The target was a bacterial antitoxin of the HicB family, from a type II toxin-antitoxin system: MNTKYEIVVYWSEGDGCFLAEVPELPKLITDGATRVEALRNAETMIEAYLQTANEAGWSVPEPCGRLAFA

The starting binder was this nanobody, numbered sequentially along its chain: QVQLQESGGGSVQAGGSLTLSCAASGYTDNIFQMGWFRQAPGKENEGVAAILPGDGDTTYADSVKGRFTISRDNAKDTVYLRMNSLKPEDTAIYYCASIVYDRRRVTIPLYWGQGTQVTVSS

Here is the predicted structure of the unmutated complex.
């Protein structure tokens, strides 16, 4: 499984925690009290998504590697 | 806690058309992705078509591209699979499925219905 999605970790003033987003898998967001916690949760989420999509036999968005600024 | 109900299956002659529908109920706000897979006797599950939330990107198995169309209504609780130009090899049990994410547990479970039989005769 190709898990090489970009992960963006940032502080959210509104939520009072760090968020980790996966731009290539919209709406998949995790959080954490620290940057590392948010990132670890995002990695777990990516792996779970890929395993579940594979179980259904569905194609997934292909990781693009480095994301360009748009 | 997502429940899926398929309908619209049946028997048709080769070249015919059917439309399957799937109604989702329960905690549907957490649905990330919905779609269809199928299982013919003695074969592994084959993903047929899926639709993502957000901009509604769709994917299709190569074996059905150009013949099948997945769509979702405005409420996003029901998906449809319009199947045209059906072939005998399309004969299978078709399952509606949803990928739901549970942010609190950081899990992404798959739910699926009981399936609906599609039989295509020569």
């Amino acid at each position: 499984m190709n898990t090489k999605y970009e992960i963006v970790v940032y502080w959210s003033e509104g939520d009072g925690c760090f968020l980790a987003e996966v731009p290539e898998l919209p709406k998949l967001i995790t959080d954490g009290a620290t940057r590392v916690e948010a990132l670890r949760n995002a990695e777990t989420m990516i792996e779970a998504y890929l395993q579940t999509a594979n179980e259904a036999g569905w194609s997934v968005p292909e990781p693009c590697g480095r994301l360009a600024f748009a | 806690q997502v429940q899926l109900q398929e309908s619209g299956g049946g028997s048709v002659q080769a070249g015919g058309s059917l439309t399957l529908s799937c109604a989702a109920s329960g905690y549907t706000d957490n649905i990330f992705q919905m779609g269809w897979f199928r299982q013919a006797p003695g074969k592994e599950n084959e993903g047929v078509a899926a639709i993502l939330p957000g901009d509604g990107d769709t994917t299709y198995a190569d074996s059905v591209k150009g013949r099948f169309t997945i769509s979702r209504d405005n409420a996003k609780d029901t998906v449809y699979l319009r199947m045209n130009s059906l072939k005998p090899e399309d004969t299978a049990i078709y399952y509606c499925a949803s990928i739901v994410y549970d942010r609190r547990r950081v899990t992404i479970p798959l739910y699926w219905g009981q399936g609906t039989q599609v039989t295509v005769s020569s």

Every structure and every effect on binding described here was computed rather than measured.

## Variant 1: CDR2 and CDR3

The binder was altered by p.Leu52Ala and p.Ser98Trp, and its predicted grip on the target loosened greatly. Binder Leu52 had only grazed target Tyr49 and Pro61, and binder Ser98 had grazed target Trp58. The variant could not be placed reliably on the target. Tryptophan may have crowded its surroundings, or alanine left a gap, but the effects could not be separated.

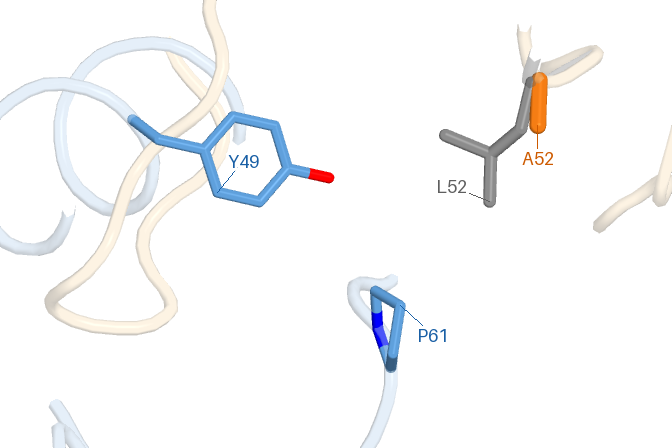
The p.Leu52Ala edit, laid onto the earlier design's pose near target Tyr49 and Pro61, with the old side chain gray, the new one orange and target residues blue. The close-ups each come from a single predicted structure, whose polar contacts are dashed; a bond that most other predictions lack is treated as absent in the text.

## Variant 2: CDR2

Under p.Pro53Val and p.Asp57Arg, predicted binding improved. Binder Val53 touched target Lys27 more lightly than proline had, while binder Arg57 reached target Pro61 from a position that had lacked steady contact. Arginine's long carbon stem suits a proline ring, which may have helped. Elsewhere, binder Asp55 met target Pro26, and binder Arg103 added contact with target Ile29 and a salt bridge to target Asp15. This variant became the baseline.

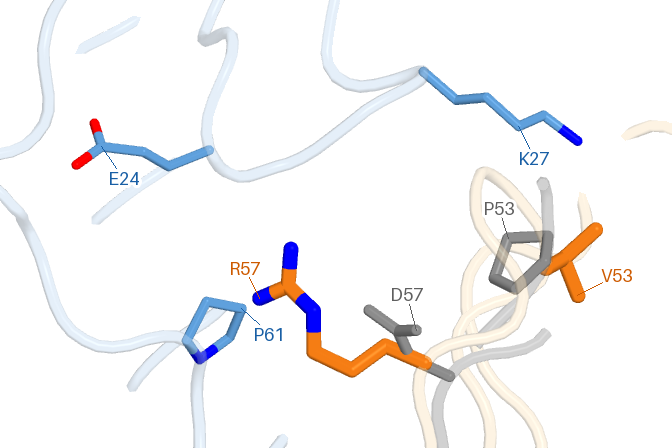
The p.Asp57Arg and p.Pro53Val edits with target Glu24, Lys27 and Pro61.

## Variant 3: CDR2 and CDR3

The computed verdict on p.Leu52Ile with p.Leu110Met was reduced binding. Binder Ile52 rested more fully on target Pro61. Binder Met110 kept leucine's contacts with target Thr52 and Ala56 but lost Glu55, and binder Phe32 left target Leu28. Both edits preserved hydrophobicity, so shape probably mattered. Neither was kept.

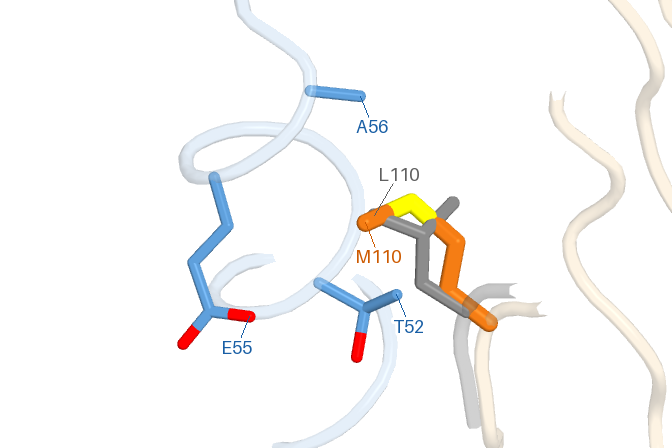
The p.Leu110Met edit with target Thr52, Glu55 and Ala56.

## Variant 4: CDR2

Introducing p.Ala50Leu and p.Leu52Val sharply lowered predicted affinity. Binder Ala50 had sat against target Trp58, with binder Leu52 skimming target Tyr49 and Pro61. No trustworthy binding arrangement emerged for the variant. A space suited to alanine's methyl group may have been too tight for leucine, although the valine could also have contributed.

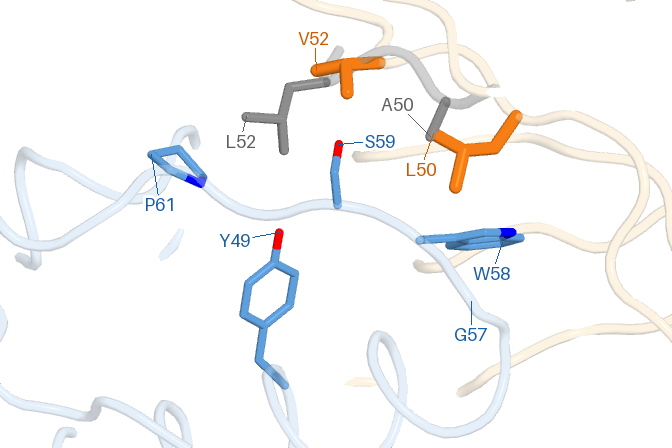
The p.Ala50Leu and p.Leu52Val edits with target Tyr49, Gly57, Trp58, Ser59 and Pro61.

## Variant 5: CDR3

Set against the baseline, the p.Pro109Asp variant was a stronger predicted binder. Both proline and aspartate merely brushed target Thr52, so the changes lay elsewhere. Binder Asp29 gained a backbone hydrogen bond to target Lys27, and binder Val53 settled against that lysine. Binder Ile108 traded its backbone hydrogen bond to target Thr52 for packing, while binder Leu110 left target Glu55. Removing proline's constraint may have let the loop reseat. The edit joined the baseline.

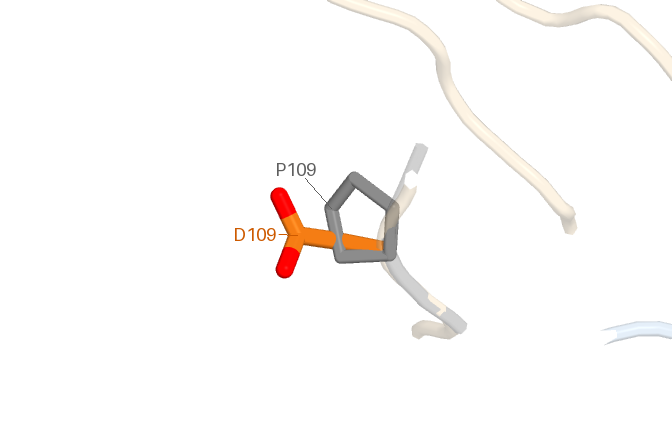
The p.Pro109Asp edit, with no target residue close enough to be drawn.

## Variant 6: CDR2 and CDR3

For p.Asp55Asn, p.Tyr101Thr and p.Thr107Ser together, binding was expected to be stronger than the baseline's. Binder Asn55 stayed on target Pro26, and binder Ser107, like threonine, grazed target Met45. Binder Thr101 retained Met45 but gave up tyrosine's packing and hydrogen bond with target Lys27. These contacts did not explain the gain, and no single edit could be credited. All three entered the baseline.

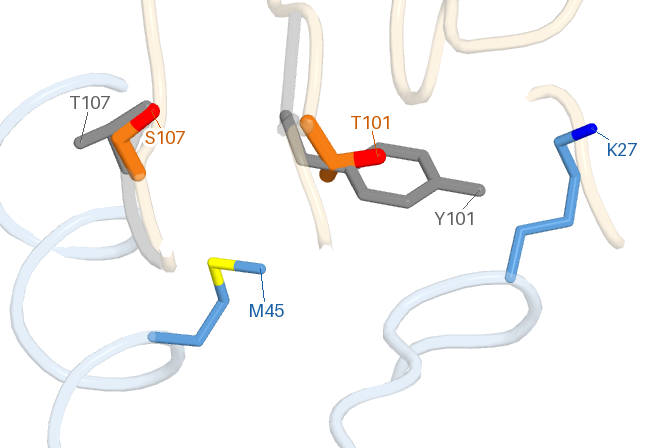
The p.Tyr101Thr and p.Thr107Ser edits with target Lys27 and Met45.

## Variant 7: CDR3

With p.Arg103Phe and p.Leu110Ile, the binder's modelled grip became much looser. Binder Arg103 had formed salt bridges with target Asp15 and Asp31 and lain against Ile29. Phenylalanine, which has no charge to offer an acidic patch, contacted only target Thr30. Binder Ile110 held target Thr52 but lost Ala56. Either edit could have been costly, and the baseline stood.

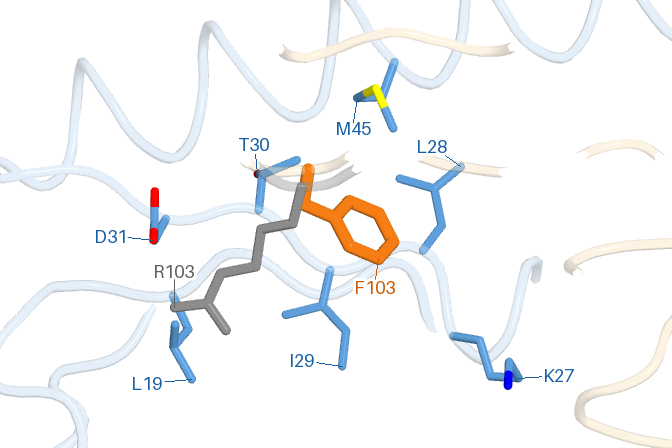
The p.Arg103Phe edit with target residues including Ile29, Thr30 and Asp31.

## Variant 8: CDR3

Under p.Leu110Thr, predicted binding was severely impaired. Binder Leu110 had covered Thr52 and Ala56, a helical turn apart on the target, whereas threonine scarcely reached Thr52. Binder Ile99 also lost target Ala53, though binder Phe32 gained target Pro26. The short, branched, polar side chain probably fitted this helix face poorly.

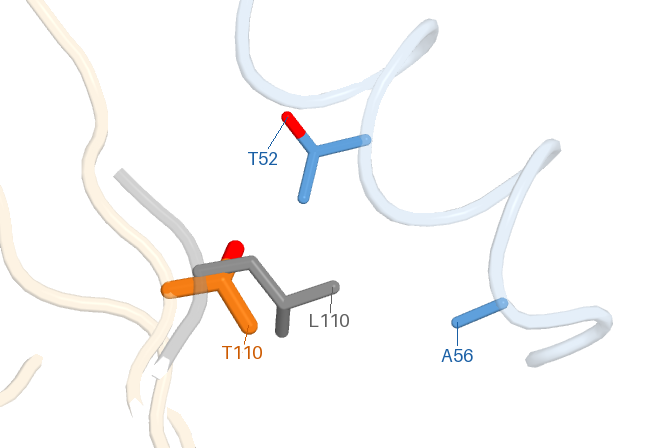
The p.Leu110Thr edit with target Thr52 and Ala56.

## Variant 9: CDR3

The computed verdict on p.Leu110Ile alone was greatly reduced binding. Binder Ile110 again kept target Thr52 and missed Ala56. Binder Gln33 stopped packing against target Tyr49, and new contacts from binder Phe32 and Phe37 did not compensate. Isoleucine matches leucine in size but, like threonine, branches next to the backbone, suggesting that geometry mattered. This edit alone could thus have accounted for the loss in variant 7.

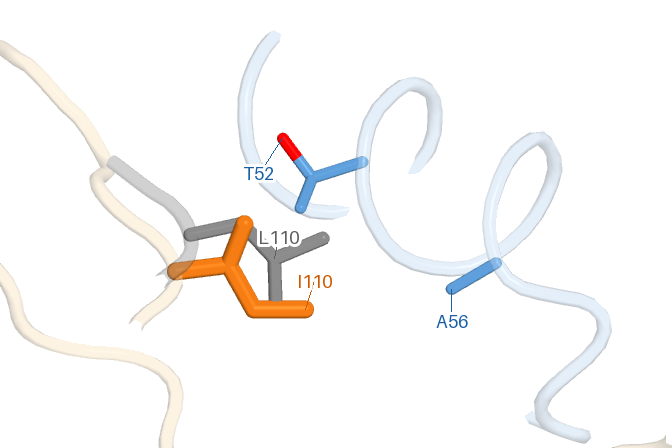
The p.Leu110Ile edit with target Thr52 and Ala56.

## Variant 10: CDR1, CDR2 and CDR3

Introducing p.Asn30Ser, p.Arg57Glu and p.Leu110Asp lowered predicted affinity. Binder position 30 made no steady contact either way. Binder Glu57 only skimmed target Pro61, and binder Asp110 kept target Thr52 without Ala56. Amid other shifts, binder Trp36 lost its backbone hydrogen bond to target Trp58. The drop was milder than with threonine or isoleucine at 110, so losing Ala56 did not by itself set the penalty.

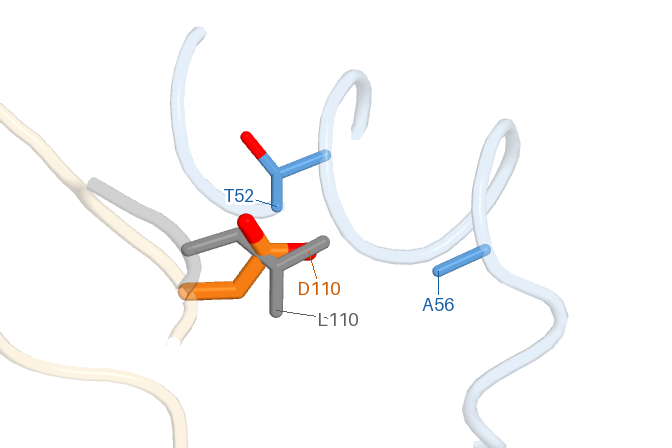
The p.Leu110Asp edit with target Thr52 and Ala56.

## Variant 11: CDR3

The p.Ile108Asn variant was modelled as a far weaker binder than the baseline. Binder Ile108 had nestled among target Met45, Ala48, Tyr49 and Thr52. Asparagine packed only against Ala48 and hydrogen-bonded to Thr52, which binder Leu110 no longer contacted. The new bond apparently could not repay placing a polar amide on a largely hydrophobic surface.

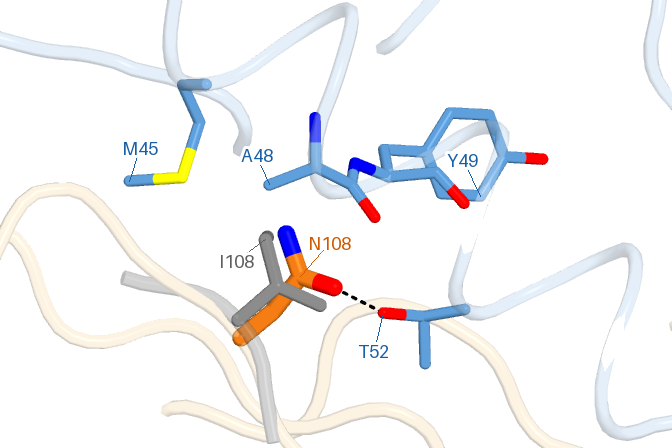
The p.Ile108Asn edit with target Met45, Ala48, Tyr49 and Thr52.

## Variant 12: CDR3

For p.Ile108Val, expected binding was about on par with the baseline's. Binder Val108, one carbon smaller, lost target Met45 but retained Ala48, Tyr49 and Thr52. Nonpolar coverage of those residues therefore seemed more important than reaching Met45. The baseline kept isoleucine.

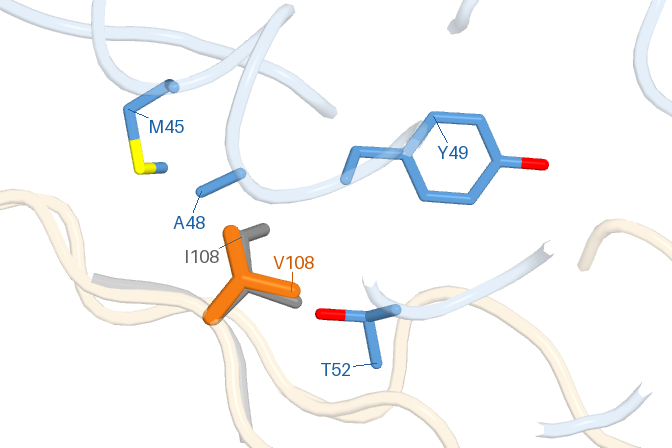
The p.Ile108Val edit with target Met45, Ala48, Tyr49 and Thr52.

## Variant 13: CDR2

The binder was altered by p.Thr59Tyr, which loosened its predicted grip. Binder Thr59 had lightly touched target Ser59. Tyrosine reached target Pro61, but binder Arg57 lost that same partner, and binder Leu110 lost target Ala56. Despite new backbone hydrogen bonds to target Gly57 and Trp58, the ring seemed to displace useful contacts.

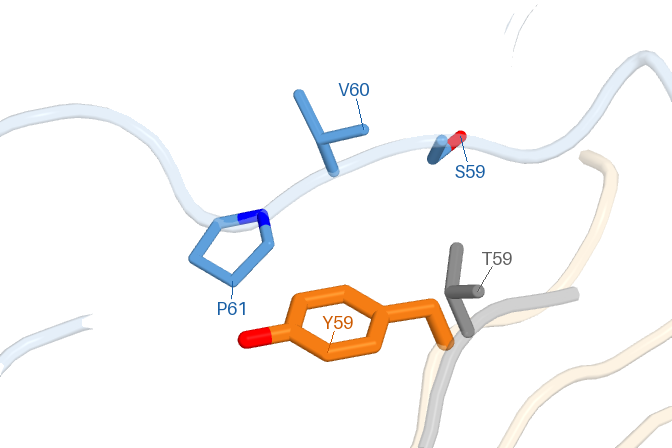
The p.Thr59Tyr edit with target Ser59, Val60 and Pro61.

## Variant 14: CDR2 and CDR3

Under p.Gly54Asp and p.Ile99Tyr, predicted binding was badly impaired. Binder Gly54 had lain near target Pro26 and Lys27, while binder Ile99 had fitted among target Tyr49, Thr52, Ala53 and Trp58. The variant's position on the target was too uncertain to assign contacts. Tyrosine may have overfilled that site, or losing glycine may have strained CDR2.

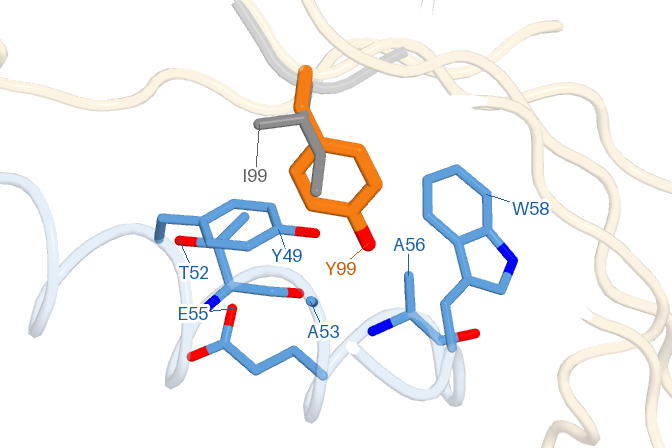
The p.Ile99Tyr edit, laid onto the earlier design's pose near target residues including Tyr49, Thr52, Ala53 and Trp58.

## Variant 15: CDR1 and CDR3

The computed verdict on p.Met34His, p.Ile99Met and p.Arg103Asp was much weaker binding. Binder His34 lost methionine's faint contact with target Trp58, while binder Met99 kept all of isoleucine's partners. Binder Asp103 made no steady contact, forfeiting the salt bridges to target Asp15 and Asp31. Charge repulsion was a plausible cause, though this edit was not tested alone.

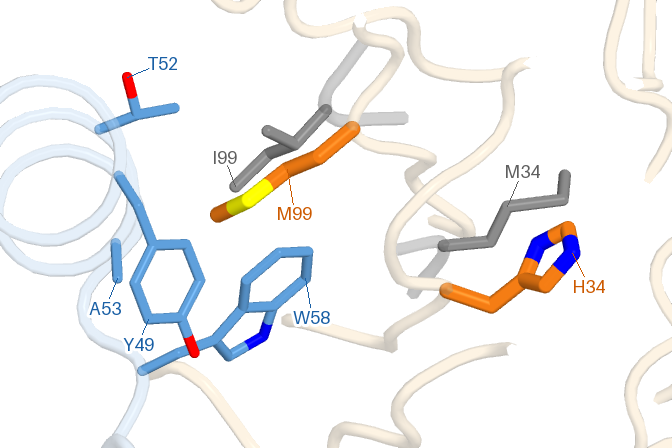
The p.Ile99Met and p.Met34His edits with target Tyr49, Thr52, Ala53 and Trp58.

## Variant 16: CDR3

Introducing p.Ser107Phe greatly lowered predicted affinity. Binder Phe107 touched target Met45 as lightly as serine had. Binder Arg103 stopped packing against target Asp31, and binder Phe32 gained target Pro26. These modest changes did not explain so large a loss, though the bulky ring may have disturbed the loop.

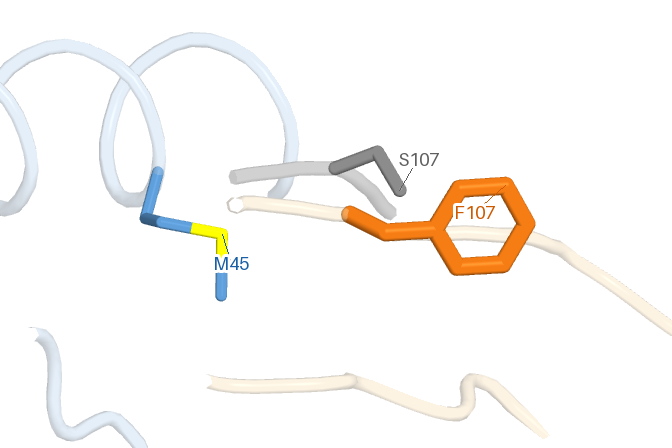
The p.Ser107Phe edit with target Met45.

## Variant 17: CDR1 and CDR2

The variant carrying p.Met34Tyr and p.Arg57Trp was predicted to bind about as well as the baseline. Binder Tyr34 lost the slight contact with target Trp58, while binder Trp57 covered target Val60 as well as Pro61. Binder Leu52 left Pro61, and binder Leu110 exchanged target Ala56 for Trp58. Gains and losses may have balanced, and neither edit was retained.

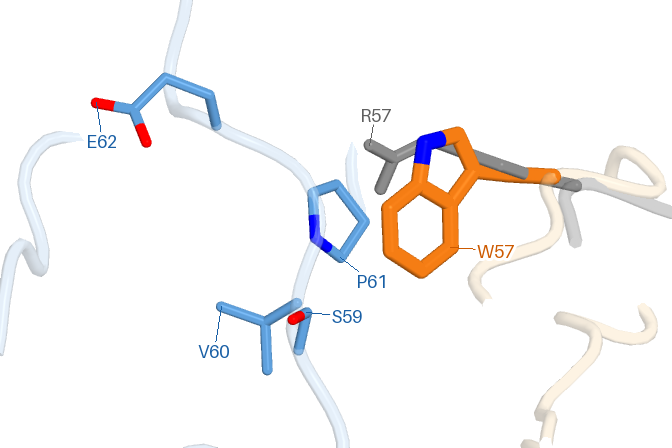
The p.Arg57Trp edit with target Ser59, Val60, Pro61 and Glu62.

## Variant 18: CDR2 and CDR3

For p.Arg57Pro, p.Thr101Ile and p.Ile108Ala, binding was expected to be weaker than the baseline's. Binder Pro57 lost target Pro61, while binder Ile101 added target Leu28 to its Met45 contact. Binder Ala108 packed only against target Ala48, with a backbone hydrogen bond to Thr52. Reduced coverage from positions 57 and 108 may have outweighed the addition.

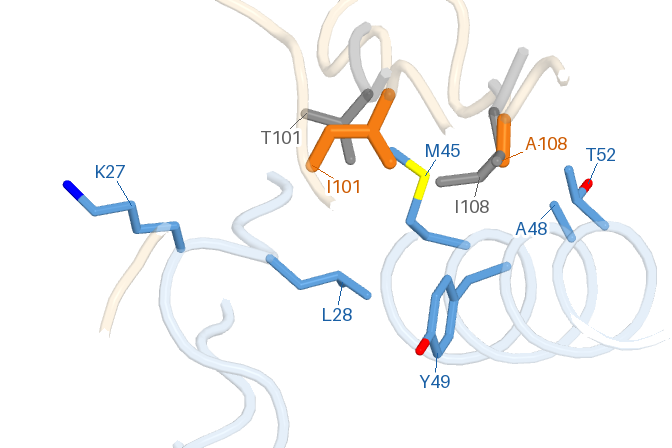
The p.Ile108Ala and p.Thr101Ile edits with target residues including Leu28, Met45, Ala48 and Thr52.

## Variant 19: CDR2

With p.Ala50Glu and p.Gly54Ser, the binder's predicted grip loosened greatly. Binder Glu50 stayed against target Trp58 and hydrogen-bonded to target Ser59, while binder Ser54 pressed more fully on target Pro26 and Lys27. However, binder Trp36 lost its backbone hydrogen bond to Trp58, binder Gln33 its packing with target Tyr49, and binder Val53 its contact with Lys27. Enlarging these small residues may have pushed the interface out of alignment.

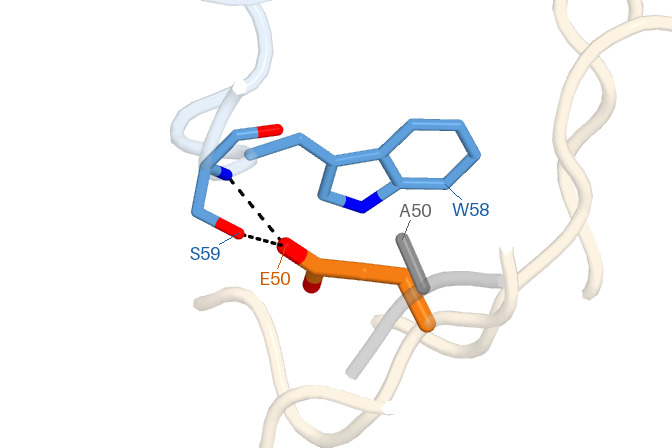
The p.Ala50Glu edit with target Trp58 and Ser59.

## What the target wanted

The best design was variant 6, carrying p.Pro53Val, p.Asp55Asn, p.Asp57Arg, p.Tyr101Thr, p.Thr107Ser and p.Pro109Asp. It was predicted to bind far better than the starting nanobody, with a confidently modelled interface.

Its sequence was: QVQLQESGGGSVQAGGSLTLSCAASGYTDNIFQMGWFRQAPGKENEGVAAILVGNGRTTYADSVKGRFTISRDNAKDTVYLRMNSLKPEDTAIYYCASIVTDRRRVSIDLYWGQGTQVTVSS

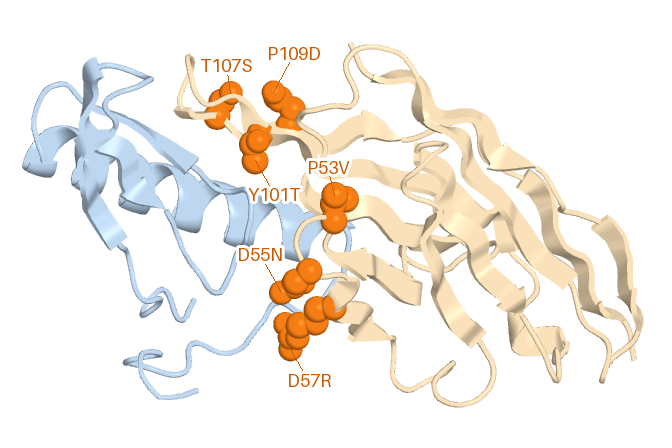
The whole final complex, with the target pale blue, the binder pale orange and side chains that differ from the start shown as orange spheres.

The predictions favored nonpolar CDR3 side chains along the target helix from Asn41 to Ala56: binder Val106, Ile99, isoleucine or valine at 108, and specifically leucine at 110. Target Trp58 was surrounded by binder Gln33, Ala50, Ala97 and Ile99 and hydrogen-bonded to the backbone of binder Trp36. Binder Phe32 and Gln33 also engaged target Tyr49.

Around this core, the predictions favored arginine at binder position 103, facing target Asp15 and Asp31, a side chain at 57 large enough to reach target Pro61, and aspartate over proline at 109. They disfavored asparagine at 108, branching next to the backbone at 110, and the aromatic residues tried at 59 and 107. Enlarging binder Ala50 or Gly54 also fared poorly, though only in combined edits. Above all, they favored preserving the close hydrophobic fit, whose disruption new hydrogen bonds did not offset.